# Fitting a minibinder to a DUF3768 domain protein

A tyrosine ends the target chain, placing its aromatic ring beside a patch of nonpolar side chains. It belongs to a DUF3768 domain-containing protein from an unclassified Mesorhizobium, paired here with a 69-residue helical minibinder. Every structure described, and every gain, loss or tie, is computed rather than measured.

Target sequence: MEAKLTGHGAGQQGSTVSKKGKTMTNQKPDMLFGEVHDISRALDGTVIKTRSLNDDLRIHRLGGSIVITSGISALGPSTVRDIISAITAFDGFTSENDPYGEHDCAVMTVSEMKIIWKIDYYDLSRRYHSPGPSDRNVTSRVMTIMRAGEY

Starting binder: MKLIDILRIVLEKQIDAEKYLRALLIVLANQKAYKSGGDANKPKKFEKMTREELRKELQKSYNILKQIQ

Backbone model:
């Protein structure tokens, strides 16, 4: 399992300015409106794409694999289901626990147990780190759920 | 000195020697008790990471270790 991404600056909360309800005509800028918009999209795009792919896996079970450790499996199917439901509902990302904004891992308490989930970005062979974690066509995304003591 | 203290120092002092960052990640991977499935933290994952990717991964590992200690 692994993660990987890297190399881009700490994407802030990716707020790309959306257009207010009009078509794309005319917002007057001191510089070319398309130029500012393109720059903003480039700066945000990799983090936003990576976060979206990670959220798709965590929330919707799409675009990757979910693996539980033997320590999680041993808790029984009802507890495993509760843990997975809690992971789906998790919304506690902060700048301290998720400084890169990727939504790729967290430590949580579920039913008084401390657990960890972590999404790793592998290449398609699942041997090396992905060459492009924001590109689903070159990434095998794997979320591992484990007890804190297994980490 | 505990491994978490070593990680804090490396991250705080911005030590950026790629081979050192990679070696730390390999030590971390070898110390994890997670073994079902066999390969979750294989050292090969780190072989193709850039220096920036290695530092990011170390930072993420440090953040987790702080929360579970």
């Amino acid at each position: 399992m692994e993660a990987k991404l890297t190399g881009h600056g700490a994407g802030q909360q990716g707020s790309t300015v959306s257009k207010k309800g009009k078509t794309m005509t005319n917002q007057k800028p001191d510089m070319l409106f398309g130029e500012v918009h393109d720059i903003s999209r480039a700066l945000d795009g990799t983090v936003i794409k990576t976060r979206s792919l990670n959220d798709d896996l965590r929330i919707h079970r799409l675009g990757g694999s979910i693996v539980i450790t033997s320590g999680i499996s041993a808790l029984g199917p009802s507890t495993v289901r509760d843990i997975i439901s809690a992971i789906t509902a998790f919304d506690g990302f902060t700048s301290e626990n998720d400084p890169y904004g990727e939504h790729d891992c967290a430590v949580m308490t579920v039913s008084e147990m401390k657990i960890i989930w972590k999404i790793d970005y592998y290449d398609l062979s699942r041997r090396y780190h992905s060459p492009g974690p924001s590109d689903r066509n070159v990434t095998s995304r794997v979320m591992t759920i484990m007890r804190a003591g297994e980490y | 000195m505990k491994l978490i203290d070593i990680l804090r120092i490396v991250l705080e002092k911005q030590i950026d020697a790629e081979k050192y960052l990679r070696a730390l990640l390999i030590v971390l991977a070898n110390q994890k008790a997670y073994k079902s499935g066999g390969d979750a933290n294989k050292p090969k994952k780190f072989e193709k990471m850039t220096r920036e990717e290695l530092r990011k991964e170390l930072q993420k590992s440090y953040n987790i270790l702080k929360q579970i200690q």

At the start, binder helix 5 lays Ile64 and Ile68 against that tyrosine, Tyr151, and against target Val107 and Ile116. Binder helix 4 meets target Asp120, Tyr122 and the loop from Arg127 to His129. All edits are to the binder, and each mutant is built on the best design so far, the current lead. Any residue numbered above 69 belongs to the target.

## 1. Lys45Arg and Lys56Gln

Lys45Arg with Lys56Gln yields a binder predicted to grip the target more firmly than the starting design. In helix 4, Arg45 keeps the lysine's salt bridge to target Asp120 and its contacts with Tyr122 and His129, and now also packs against Asp120. In helix 5, Gln56 stays on Tyr100 but gives up a salt bridge to Glu102.

The binder shifts, bringing its Tyr34 against Met146 and Tyr151. Arginine's broad, flat tip may fit this surface better, but neither edit can take the credit alone. Both are carried forward.

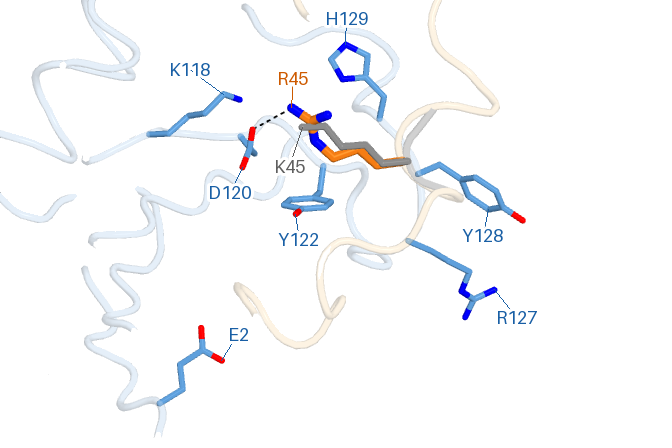
Lys45Arg, with the old side chain gray, the new one orange and target residues blue, including Lys118, Asp120, Tyr122 and His129. Throughout, dashed lines are the polar contacts of just the one model drawn; the description keeps to bonds found in a majority of the models.

## 2. Lys32Pro

With Lys32Pro, predicted binding moves downward from the current lead. Lys32, in helix 3, rests against target Tyr151 and hydrogen-bonds to it, whereas proline only grazes Glu150. Binder Tyr34 also leaves target Thr69, Thr144 and Met146. Proline restricts the backbone and lacks an amide hydrogen, so it may disturb this whole segment. The edit is dropped.

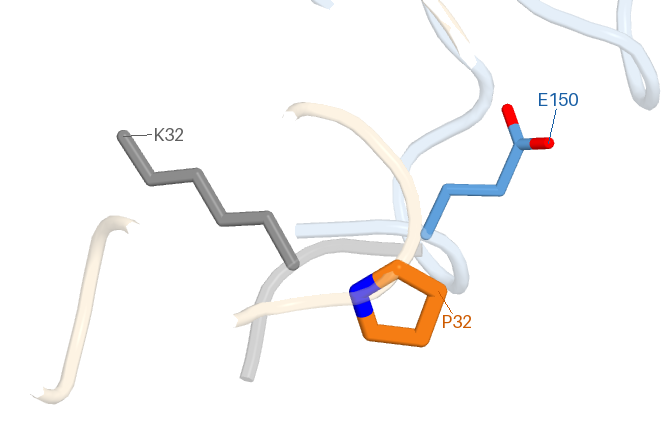
Lys32Pro near target Glu150, with the old binder laid onto the new pose.

## 3. Lys32Pro and Lys42Gln

The sequence containing Lys32Pro and Lys42Gln is modelled to bind more loosely than the current lead. Position 32 again loses Tyr151, and binder Tyr34 loses the same partners. In helix 4, Gln42 hydrogen-bonds to target Asp120 and Tyr122, where lysine has no lasting contact, and binder Gln31, Ala33 and Asn41 also gain contacts. These additions apparently cannot offset the losses, and neither edit is kept.

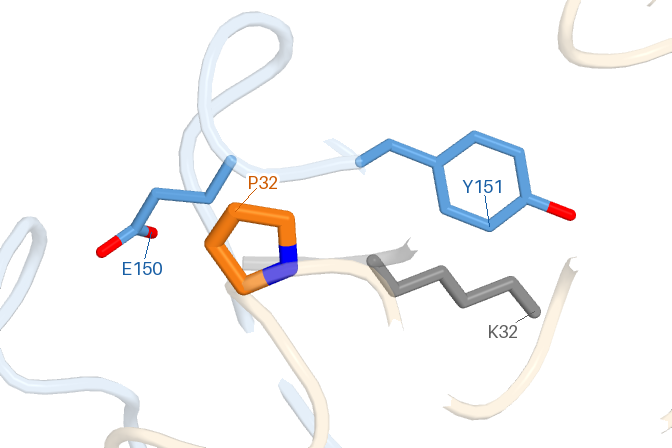
Lys32Pro beside target Glu150 and Tyr151.

## 4. Lys32Pro and Gly38Ala

Together, Lys32Pro and Gly38Ala are predicted to make the binder less sticky than the current lead. Ala38 adds a methyl group to a loop but only brushes target Tyr122 and Thr144. Pro32 makes glancing contact with Glu150 and Tyr151, and binder Tyr34 comes away as before. The mutant resembles the proline alone and is set aside.

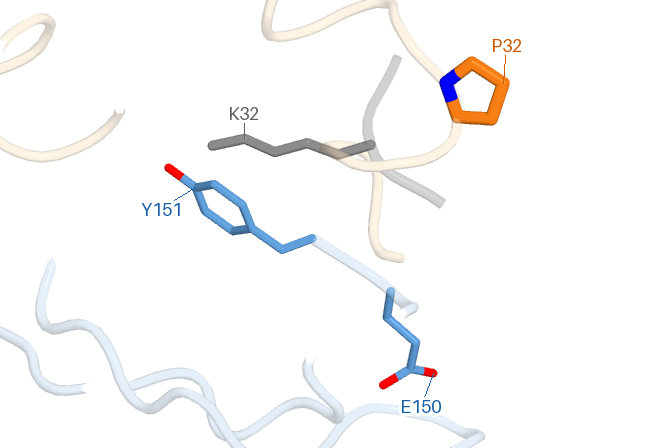
Lys32Pro with target Glu150 and Tyr151.

## 5. Gln31Ser and Lys32Pro

The Gln31Ser and Lys32Pro mutant is expected to bind worse than the current lead. Neither glutamine nor serine at loop position 31 holds the target consistently. Pro32 has no stable partner, and binder Tyr34 loses target Thr69, Thr144 and Glu150. The shared proline is the simplest explanation for these similar results. The lead stands.

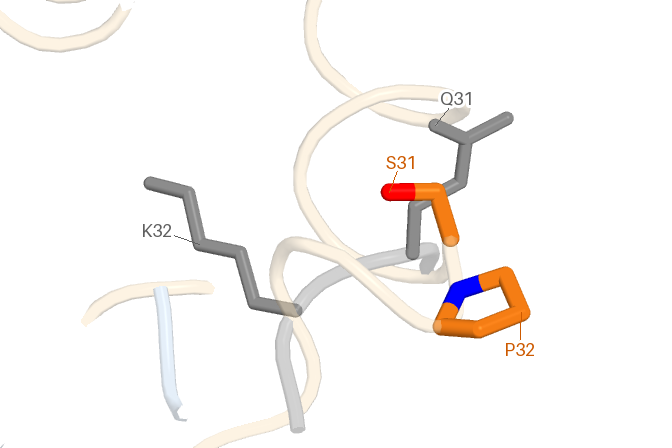
Gln31Ser and Lys32Pro, with the old binder laid onto the new pose and no target residue close enough to draw.

## 6. Leu21Arg

Grafting Leu21Arg onto the current lead improves its predicted grip. Position 21 lies in helix 2, and neither side chain makes lasting contact with the target, so direct contacts do not explain the gain.

The differences appear farther along the binder. Lys32 leaves Tyr151 to lie against target Glu150, and their backbones form a hydrogen bond. Binder Gln31 takes over against Tyr151, while binder Tyr34 leaves target Thr69. The edit may act indirectly, by changing how helix 3 sits. Arg21 joins Arg45 and Gln56 in the lead.

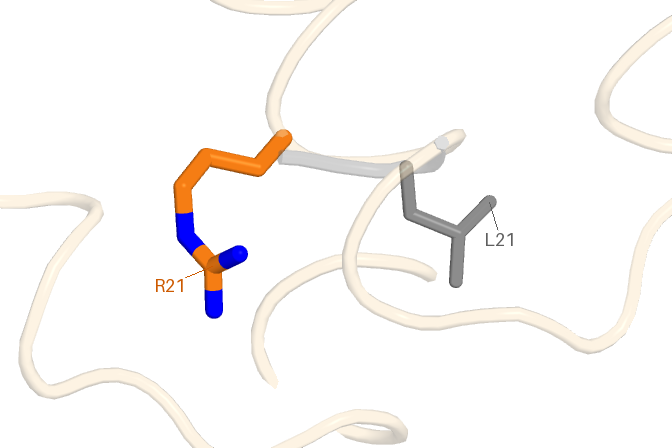
Leu21Arg, with no target residue close enough to draw.

## 7. Lys32Ile

Lys32Ile yields a binder predicted to grip far less firmly than the current lead. Isoleucine settles against target Tyr151 in place of binder Gln31, and the backbone hydrogen bonds from binder positions 32 and 33 to Glu150 disappear. Extra contacts from binder Arg45 do not compensate. A nonpolar contact with Tyr151 seems a poor exchange for that backbone pairing, and Lys32 stays.

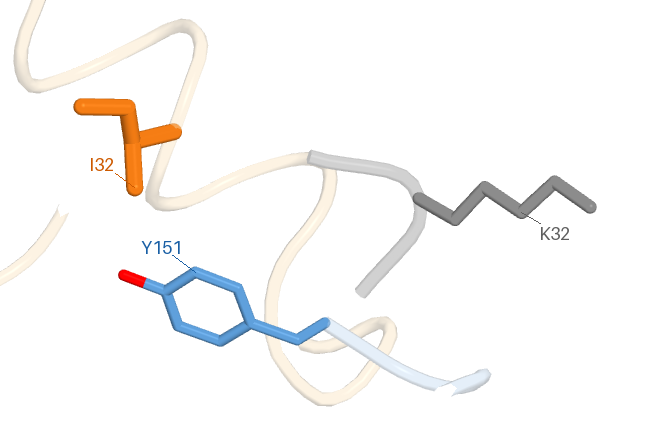
Lys32Ile beside target Tyr151, with the old binder laid onto the new pose.

## 8. Phe46Tyr

With Phe46Tyr, predicted binding stays about level with the current lead. The edit adds a hydroxyl to a ring in helix 4, and neither ring engages the target steadily, which fits a neutral result. The lead keeps Phe46.

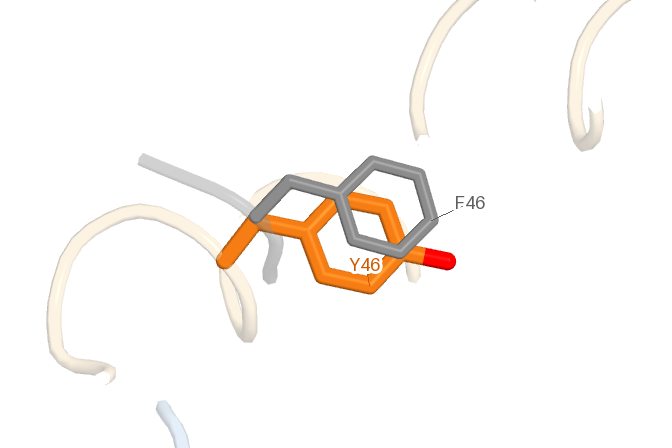
Phe46Tyr, with no target residue near enough to show.

## 9. Arg45Asp

The sequence containing Arg45Asp is computed to bind more loosely than the current lead. The short, negative aspartate loses the salt bridge to target Asp120 and the packing against Tyr122 and His129, and lies against Arg127 and Tyr128 instead. Binder Lys44 picks up a salt bridge to Asp120 without rescuing the mutant. Lost reach and reversed charge could both contribute. Arg45 is retained.

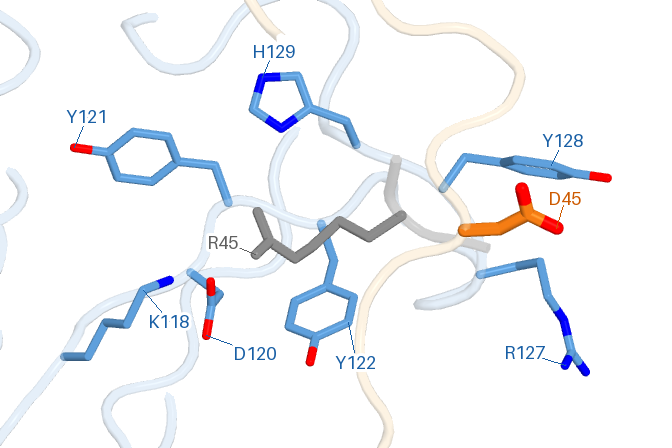
Arg45Asp among target Asp120, Tyr122, Arg127, Tyr128 and His129.

## 10. Ile68Val

Ile68Val leaves the modelled binder about as sticky as the current lead. Near the end of helix 5, the smaller valine still meets target Val107, Ile116 and Ala148 but no longer reaches Lys114 or Tyr151. Covering the nonpolar centre of this patch may be enough. The edit is not adopted.

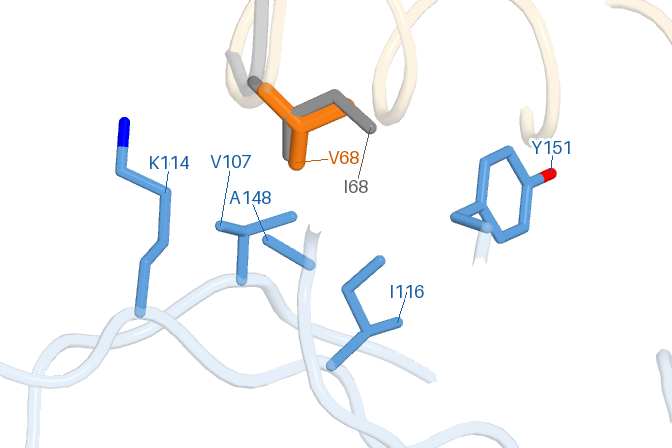
Ile68Val with target Val107, Lys114, Ile116, Ala148 and Tyr151.

## 11. Lys44Leu and Lys48Arg

The Lys44Leu and Lys48Arg mutant is expected to bind about as well as the current lead. Both positions are in helix 4. Leu44 removes a positive charge near target Arg127 while still resting on Arg127 and Tyr128, and Arg48 meets Tyr128 as lysine does. The repulsion may cost little, though the paired edits leave that uncertain. Both lysines stay.

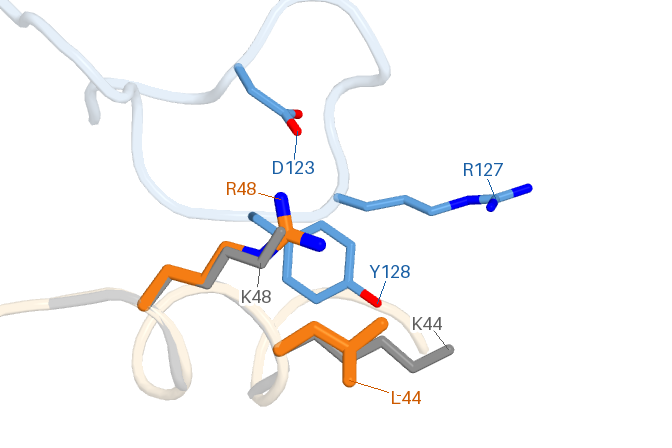
Lys44Leu and Lys48Arg near target Asp123, Arg127 and Tyr128.

## 12. Arg45Tyr and Gln56Phe

Grafting Arg45Tyr and Gln56Phe onto the current lead leaves its predicted grip essentially unchanged. Tyr45 cannot form the salt bridge, but it preserves packing against target Asp120, Tyr122 and His129 and hydrogen-bonds to the backbone of Tyr121. Phe56 remains on Tyr100.

Filling the space at position 45 may therefore matter more than charge. However, binder Lys42 now supplies a salt bridge to Asp120, and the two edits could offset each other. Neither is kept.

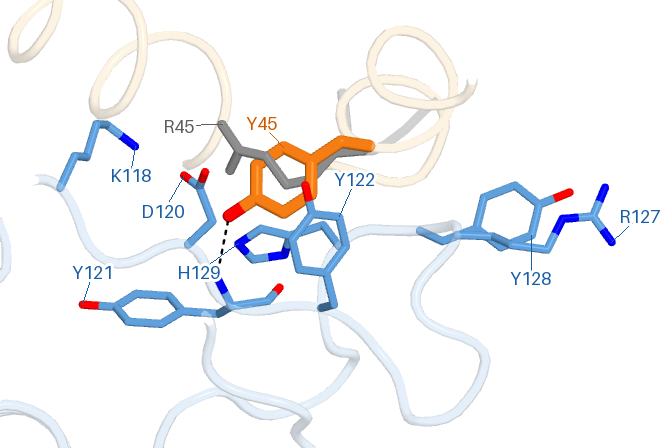
Arg45Tyr among target Asp120, Tyr121, Tyr122 and His129.

## 13. Lys42Tyr and Glu47Gly

Lys42Tyr with Glu47Gly yields a binder predicted to hold less firmly than the current lead. Both original helix 4 residues only skim the target. Tyr42 now leans on Asp120, Gly47 loses a faint contact with Tyr128, and the binder shifts, bringing its Asp39 to Tyr122. Glycine may destabilize the helix, or the ring may force the shift; this mutant cannot separate the two. It is discarded.

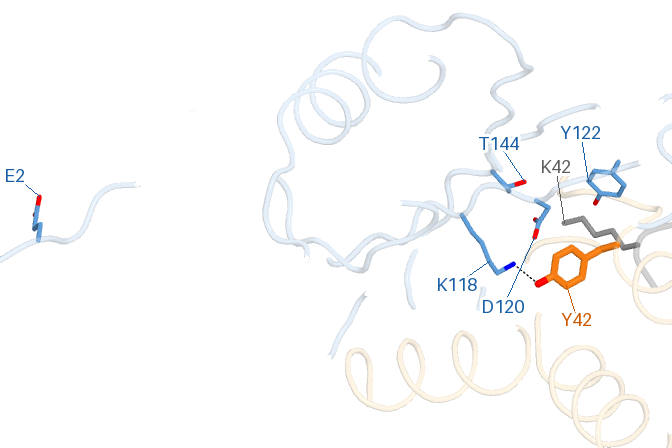
Lys42Tyr near target Lys118, Asp120, Tyr122 and Thr144.

## 14. Arg45Pro and Gln56Lys

With Arg45Pro and Gln56Lys, predicted binding falls below that of the current lead. Like aspartate, Pro45 gives up target Asp120, Tyr122 and His129 for Arg127 and Tyr128, while binder Lys44 pairs with Asp120. Lys56 restores the original salt bridge to Glu102. The short, helix-straining proline is the likelier cause, although it is not tested alone. The lead is unchanged.

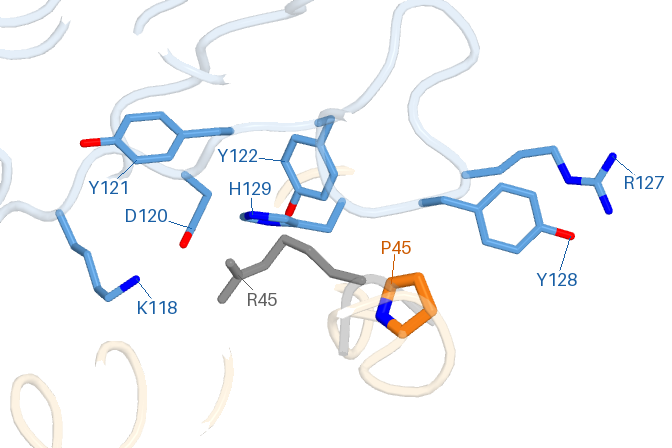
Arg45Pro among target Asp120, Tyr122, Arg127, Tyr128 and His129.

## 15. Met49Val

The sequence containing Met49Val is modelled to bind more loosely than the current lead. Both side chains touch target His129 from the loop after helix 4. Binder Asn41 and Lys44 lose their packing against Arg127, while binder Gln31, Tyr34 and Phe46 gain contacts. The branched valine may reposition helix 4, but the contacts give no clear explanation. Met49 stays.

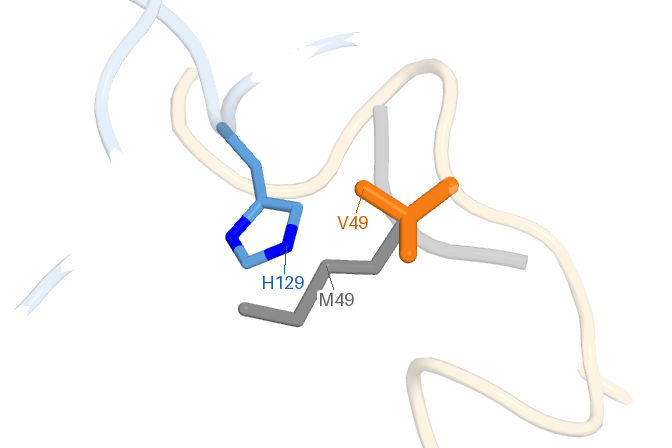
Met49Val beside target His129.

## 16. Lys42Gln

Lys42Gln makes the binder about as sticky as the current lead in the prediction. Glutamine replaces lysine's light contacts with hydrogen bonds to target Asp120 and Tyr122, and binder Asp39 also bonds to Tyr122. Such bonds replace bonds to water, which may explain the lack of gain. The tie supports blaming proline in mutant 3, although that mutant lacks Arg21. The edit is not carried forward.

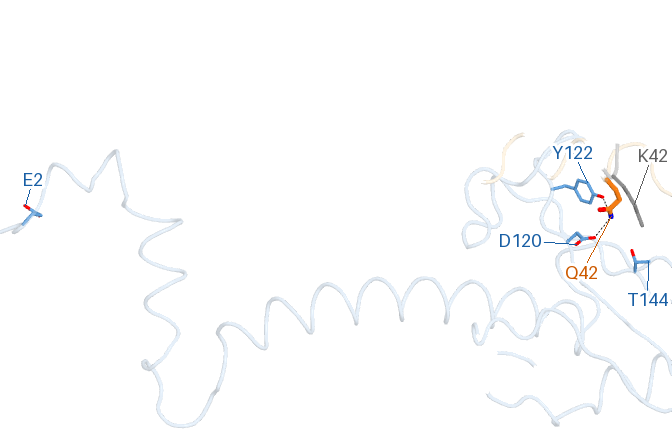
Lys42Gln near target Asp120, Tyr122 and Thr144.

## 17. Lys32Met and Asn63Gln

The Lys32Met and Asn63Gln mutant is expected to bind far worse than the current lead. Met32 moves onto target Tyr151, binder Gln31 leaves it, and the backbone pairing with Glu150 is lost. In helix 5, Gln63 trades a hydrogen bond to the Glu96 backbone for contact with Pro99. The binder shifts, so that its Asp39 bonds to Ser70 but approaches the like-charged Glu150.

The resemblance to Lys32Ile points toward methionine, though Asn63Gln may contribute. Neither edit is kept.

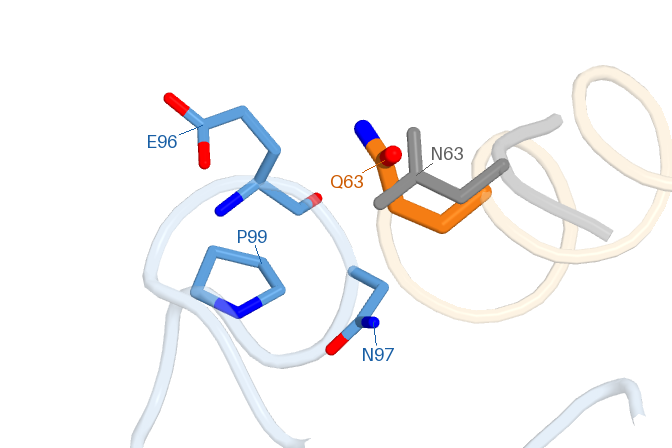
Asn63Gln near target Glu96, Asn97 and Pro99.

## The resulting design

The best design overall is mutant 6, which carries Leu21Arg, Lys45Arg and Lys56Gln. It is predicted to bind better than the start, and its interface is modelled with confidence.

Final binder: MKLIDILRIVLEKQIDAEKYRRALLIVLANQKAYKSGGDANKPKRFEKMTREELRQELQKSYNILKQIQ

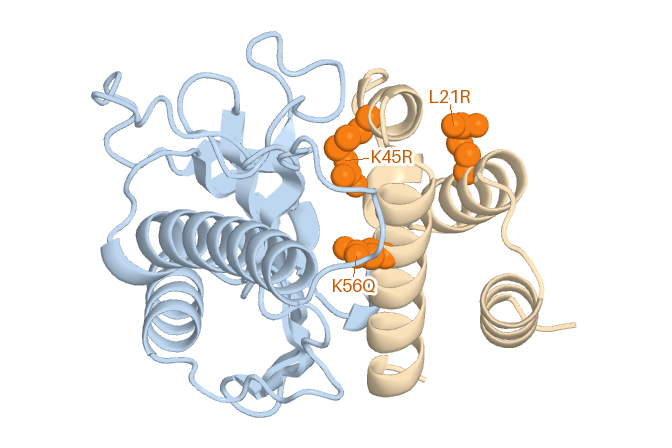
The whole final complex, with the target pale blue, the binder pale orange and the side chains from Leu21Arg, Lys45Arg and Lys56Gln as orange spheres.

## What this target wants

The predictions favor a binder whose helix 5 covers target Val107, Ile116 and Tyr151 with nonpolar side chains at positions 64, 65 and 68, with valine also tolerated at 68. Around that patch, binder Lys60 pairs with Glu102 and Asp104, and binder Glu57 with Lys118. Of these positions, only 68 is tested by an edit.

At binder position 45, they favor a large side chain that reaches Asp120, Tyr122 and His129. Arginine does well alongside Gln56, and tyrosine alongside Phe56 does about equally. They also favor Met49 against His129, Arg21 away from the interface, and Lys32 in a segment whose backbone pairs with Glu150.

The edits to avoid are proline, isoleucine and probably methionine at 32, aspartate and probably proline at 45, valine at 49, and Tyr42 combined with Gly47. Extra hydrogen bonds from position 42 bring no predicted benefit, so preserving the Glu150 pairing and the packing around Asp120 appears to matter more than adding contacts.